Designing a minibinder against a Spirochaetaceae cation transport ATPase

The target is a cation transport ATPase from Spirochaetaceae, possibly just one domain of it: MNNERTTAILDVDGATCTSCVYTIEHVGKRIKGVNDVYVDRASHQIQLDYDGNPDTVEKLITVVQRIGYNARLQQ

The starting binder has 86 residues: DNNPSSLPSAVEDFIMMLIIYGLLILLDLEDDDSARARRIKRKILREIRRLVRLARKIETATLKEAKRIKKEAERILRRIIRIINN

Nothing here is measured; all structures and effects on binding are predicted by a model.

1. The first candidate combines L24I, E30L and R49L. Binder Leu24 rests against target Val27 and Arg30, Glu30 forms a salt bridge with target Lys59, and Arg49 grazes target Arg66. The combination ranks far worse, with no reliable bound arrangement. Leucine cannot keep the salt bridge, a plausible cost, though any of the substitutions could contribute.

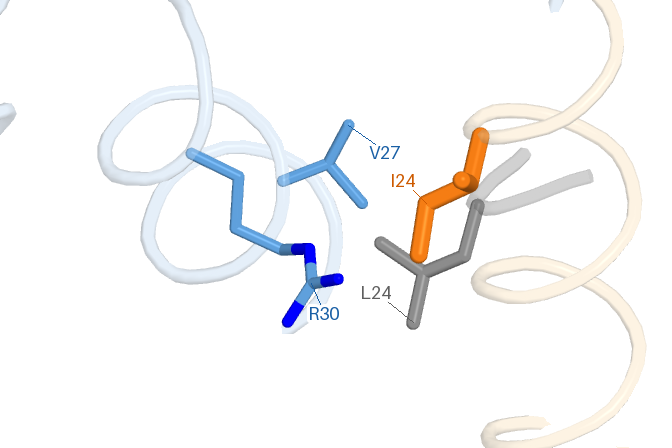
L24I near target Val27 and Arg30, with the old side chain gray, the new one orange and target residues blue. Dashes in these pictures mark polar contacts in a single prediction; the discussion ignores those that don't recur across predictions.

2. L23W replaces a binder leucine nestled among target Val27, Arg66 and Ile67. This is computed to be strongly unfavorable, and the model cannot place the binder with confidence. The indole ring is probably too large for the space leucine fills.

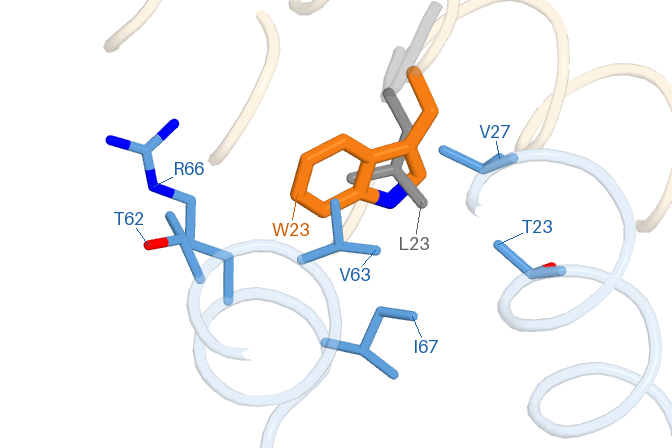
L23W among target Thr23, Val27, Val63, Arg66 and Ile67.

3. L27Y alters a binder leucine touching target Val27, Arg30 and Ile31. The candidate is predicted to bind more weakly. Tyr27 finds no lasting contact, and binder Leu24 loses target Val27 and Arg30, while the binder's second helix gains contacts with target Gln65, Ile67 and Tyr69. The larger ring may tilt the binder away from its original seat.

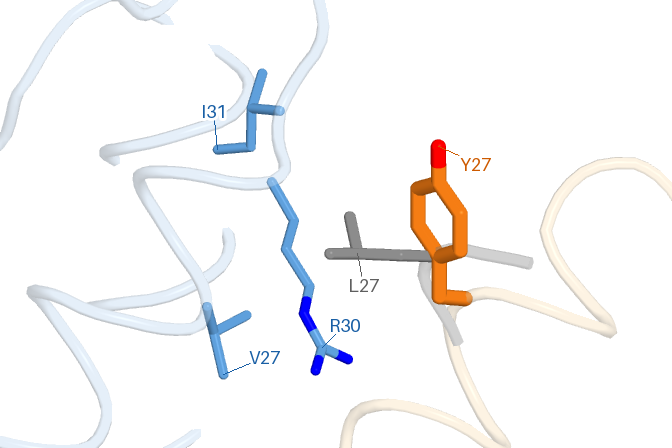
L27Y beside target Val27, Arg30 and Ile31.

4. Next come L24M, L26Y and E59T. Binder Leu24 contacts target Val27 and Arg30, Leu26 lies along target Arg66, and Glu59 brushes target Cys17 and Thr18. Together they rank much worse. No dependable complex emerges, so contacts cannot identify the cause.

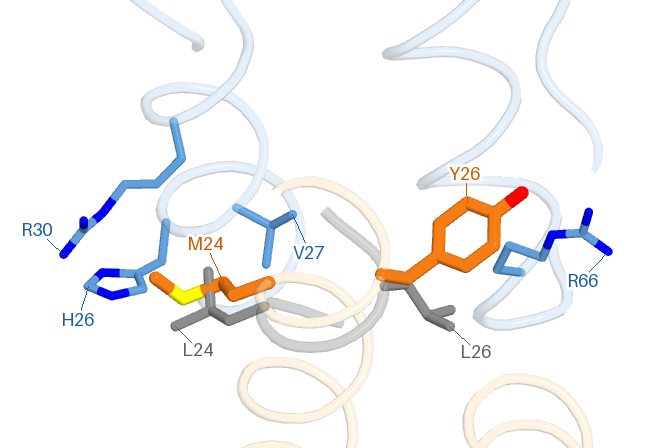
L24M and L26Y with target His26, Val27, Arg30 and Arg66.

5. L24K puts a positive charge where binder leucine meets target Val27 and Arg30. The substitution is computed to be unfavorable. Lys24 touches only Arg30, and binder Glu30 loses its salt bridge to target Lys59, despite new contacts elsewhere. Lysine likely suits neither the nonpolar valine nor the like-charged arginine.

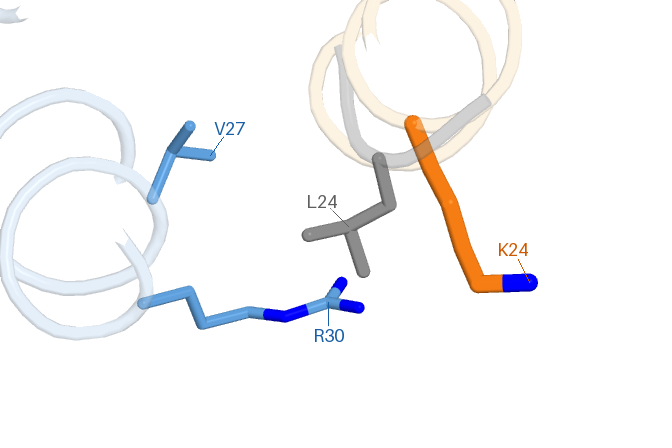
L24K next to target Val27 and Arg30.

6. This candidate carries M16S, L45Y and E59W. Binder Met16 covers target Ser19 and Tyr22, Leu45 meets target Arg66, and Glu59 lightly touches target Cys17 and Thr18. Predicted binding is far weaker. Ser16 hydrogen-bonds to target Ser19, Tyr45 retains Arg66, and Trp59 reaches Cys17. One possibility is that a small polar contact cannot replace methionine's packing.

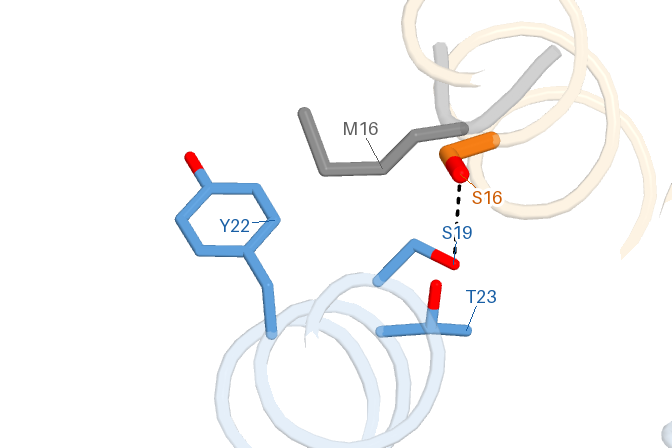
M16S with target Ser19, Tyr22 and Thr23.

7. E59K reverses the charge of the binder residue skimming target Cys17 and Thr18. It ranks better and becomes the parent sequence. Lys59 only grazes target Cys17, so contacts do not explain the gain; removing a negative charge may matter.

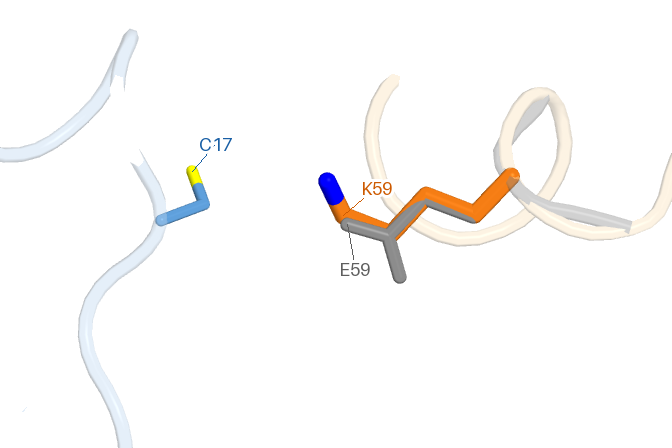
E59K near target Cys17, with the old binder overlaid on the new pose.

8. I20M, L24F and A55R arrive together. Binder Ile20 touches target Tyr22, Thr23 and Val27, Leu24 touches target Val27 and Arg30, and Ala55 makes no stable contact. The candidate is predicted to bind more tightly, and all three are carried forward. Met20 keeps Tyr22 and Thr23, while Phe24 adds target His26. Arg55 hydrogen-bonds to the backbone of target Ile67 and lies against Tyr69. Its length plausibly spans a gap that alanine cannot, though the credit cannot be divided here.

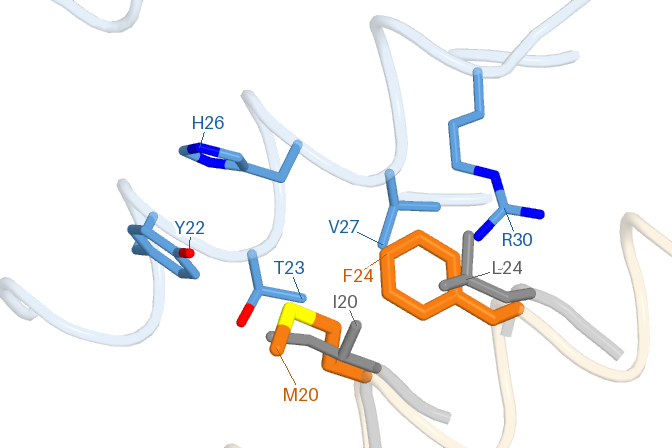
I20M and L24F along target Tyr22, Thr23, His26, Val27 and Arg30.

9. D1Y, M20N and L26S change binder residues that respectively graze target Thr18, cover target Tyr22 and Thr23, and lean on target Arg66. The set is computed to be highly unfavorable. Tyr1 has no steady partner, Asn20 keeps only Thr23, and Ser26 scarcely reaches Arg66. Binder Leu23 also loses target Ile67. Shorter polar side chains probably bury too little surface.

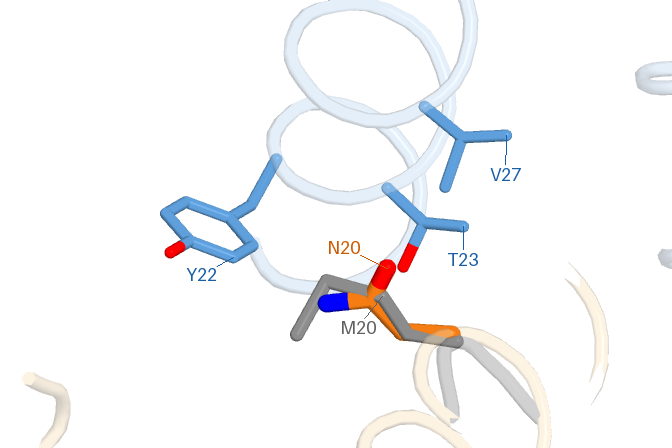
M20N facing target Tyr22, Thr23 and Val27.

10. S5K changes a binder loop residue with no persistent target contact. Predicted binding is essentially unchanged, and the parent sequence stays. Lys5 likewise finds no partner, as expected away from the interface.

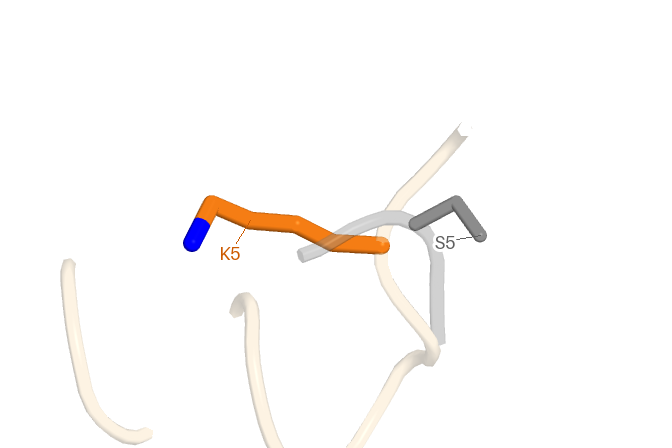
S5K, with no target residue close enough to show.

11. Here the substitutions are M16H, L23Y and I48Q. Binder Met16 now contacts target Ser19, Cys20 and Thr23, Leu23 sits among target Val27, Arg66 and Ile67, and Ile48 brushes target Arg66. The candidate ranks far worse, and its placement is uncertain. Tyrosine may crowd position 23 as tryptophan seemed to, although the other changes could also hurt.

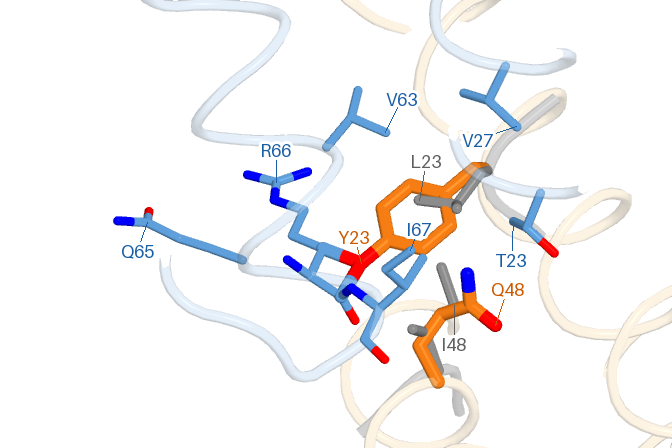
L23Y and I48Q around target Val27, Val63, Gln65, Arg66 and Ile67.

12. F24A shrinks the binder side chain covering target His26, Val27 and Arg30, while E30I replaces the salt-bridge partner of target Lys59. The pair is predicted to bind much more weakly, with no convincing docked structure. Lost packing, lost charge pairing or both could be responsible.

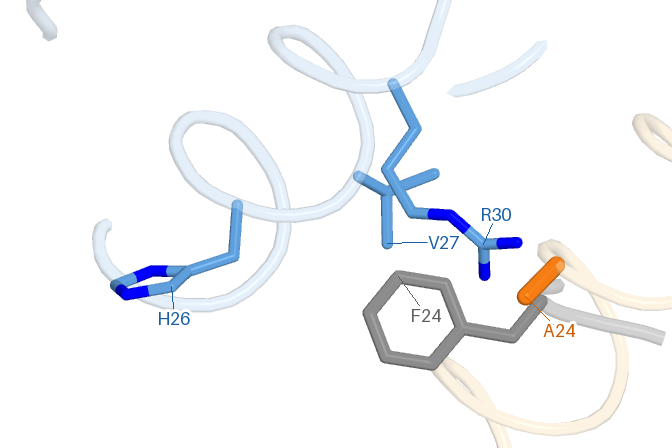
F24A opposite target His26, Val27 and Arg30.

13. D1S, E12R and F14Y involve the binder's amino-terminal end. Asp1 grazes target Thr18, Glu12 grazes target Cys17, and Phe14 has no regular contact. The trio is computed to be favorable and enters the parent sequence. Ser1 and Tyr14 hold no target residue, and Arg12 just reaches target Ser19. However, binder Asp13 gains a hydrogen bond to Ser19, and Arg55 gains packing against target Ile67. The benefit may be indirect, or reflect less negative charge.

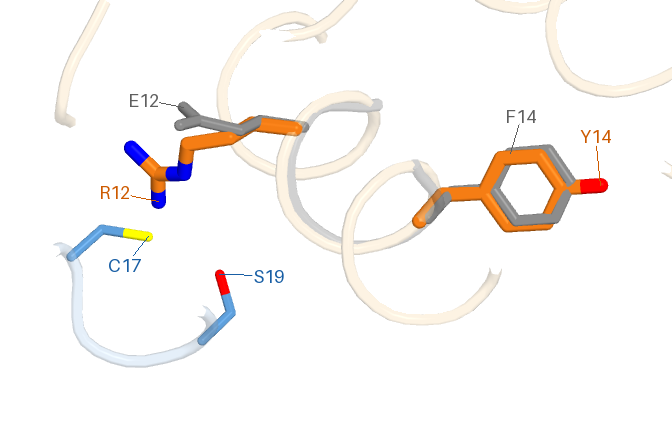
E12R and F14Y near target Cys17 and Ser19.

14. I58L and K59A change two binder residues that lack steady target contacts in the parent sequence. The candidate ranks better, and both are kept. Neither new residue engages the target, but binder Arg56 gains a hydrogen bond to the backbone of target Gly68, while Arg55 loses its packing against Ile67. A subtle helix shift is possible. The earlier gain at binder position 59 evidently may not depend on lysine itself.

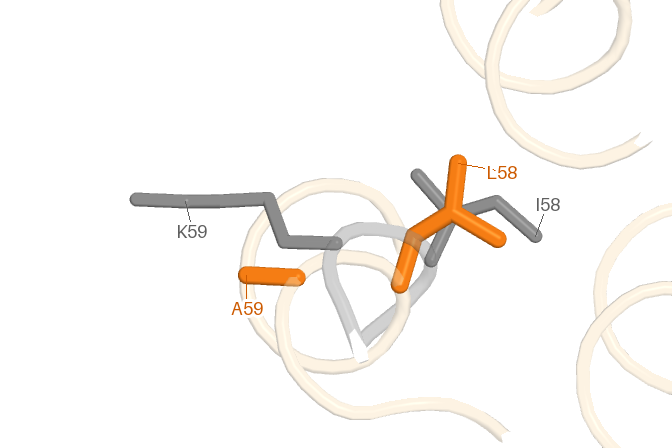
I58L and K59A, with no target residue near enough to draw.

15. R12L and F24V follow. Binder Arg12 now lies against target Cys17, and Phe24 against target Val27 and Arg30. The ranking is about level, so neither is adopted. Leu12 retains Cys17, Val24 keeps only Arg30, and binder Leu27 gains target Ile31. Position 24 apparently tolerates a smaller nonpolar residue here, unless the substitutions offset each other.

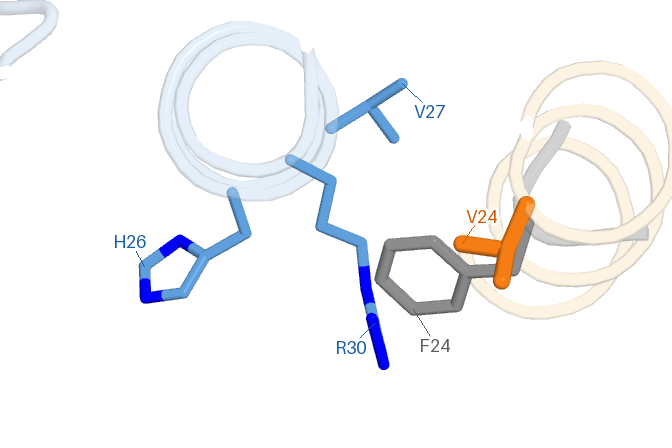
F24V beside target His26, Val27 and Arg30.

16. This candidate joins M16K, F24V and R55F. Binder Met16 covers target Ser19, Cys20 and Thr23, Phe24 meets target Val27 and Arg30, and Arg55 engages the target's Ile67 backbone and Tyr69. It ranks much worse, and no trustworthy complex forms. Since F24V was tolerated alongside R12L, the likelier causes are a buried charge at position 16 or the lost hydrogen-bond donor at 55.

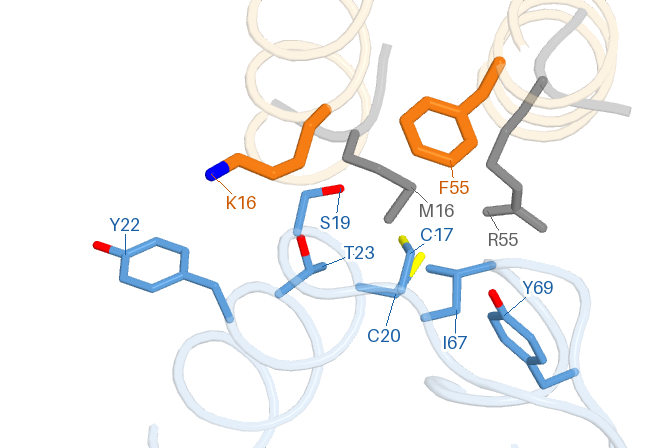
M16K and R55F with target Ser19, Cys20, Thr23, Ile67 and Tyr69.

17. R55L replaces the binder arginine that hydrogen-bonds to the target's Ile67 backbone and rests against Tyr69. Binding is predicted to weaken, so Arg55 stays. Leu55 makes no lasting contact, binder Val52 and Arg56 lose target Gly68, and binder Asp28 loses a salt bridge to target Arg30. Arginine's reach and hydrogen bonding probably help hold the binder in position.

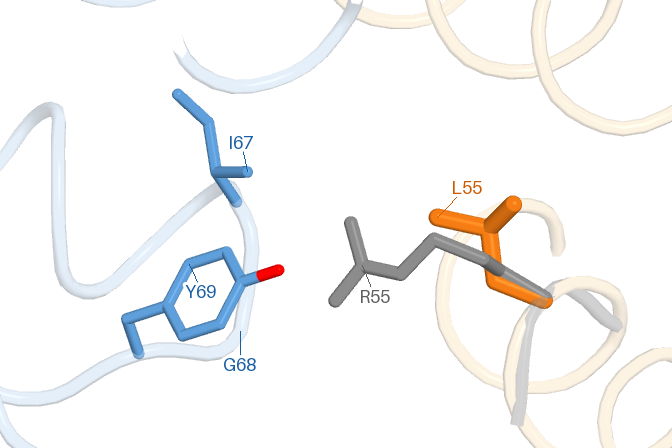
R55L near target Ile67, Gly68 and Tyr69.

The best design is candidate 14, carrying D1S, E12R, F14Y, I20M, L24F, A55R, I58L and E59A relative to the start. It ranks far better than the starting binder and has a confidently predicted interface: SNNPSSLPSAVRDYIMMLIMYGLFILLDLEDDDSARARRIKRKILREIRRLVRLRRKLATATLKEAKRIKKEAERILRRIIRIINN

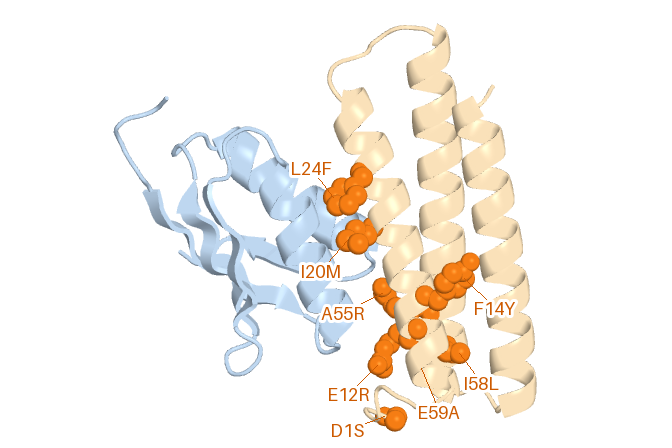
The final complex, with the target pale blue, the binder pale orange and side chains that differ from the start as orange spheres.

For this target, the predictions favor a nonpolar stripe on the binder's first helix. Met16 and Met20 cover target Ser19, Cys20, Tyr22 and Thr23. Leu23 fits among target Val27, Arg66 and Ile67, and a nonpolar residue at 24, here phenylalanine, faces target Val27 and Arg30. Binder Leu26 and Leu45 lie along target Arg66, and Val52 meets target Ile67 and Gly68.

Around this stripe, the predictions favor polar anchors. Binder Asp13 hydrogen-bonds to target Ser19, while Asp28 and Glu30 pair with target Arg30 and Lys59. Binder Arg55 and Arg56 reach the target backbone at Ile67 and Gly68, with Arg55 the one supported by a single substitution.

The clearest things to avoid in the binder are tryptophan at 23, lysine at 24, tyrosine at 27, leucine at 55 and glutamate at 59. Polar replacements at 16, 20 and 26, and nonpolar ones at 30, also look risky, although they appear only in combination with other substitutions.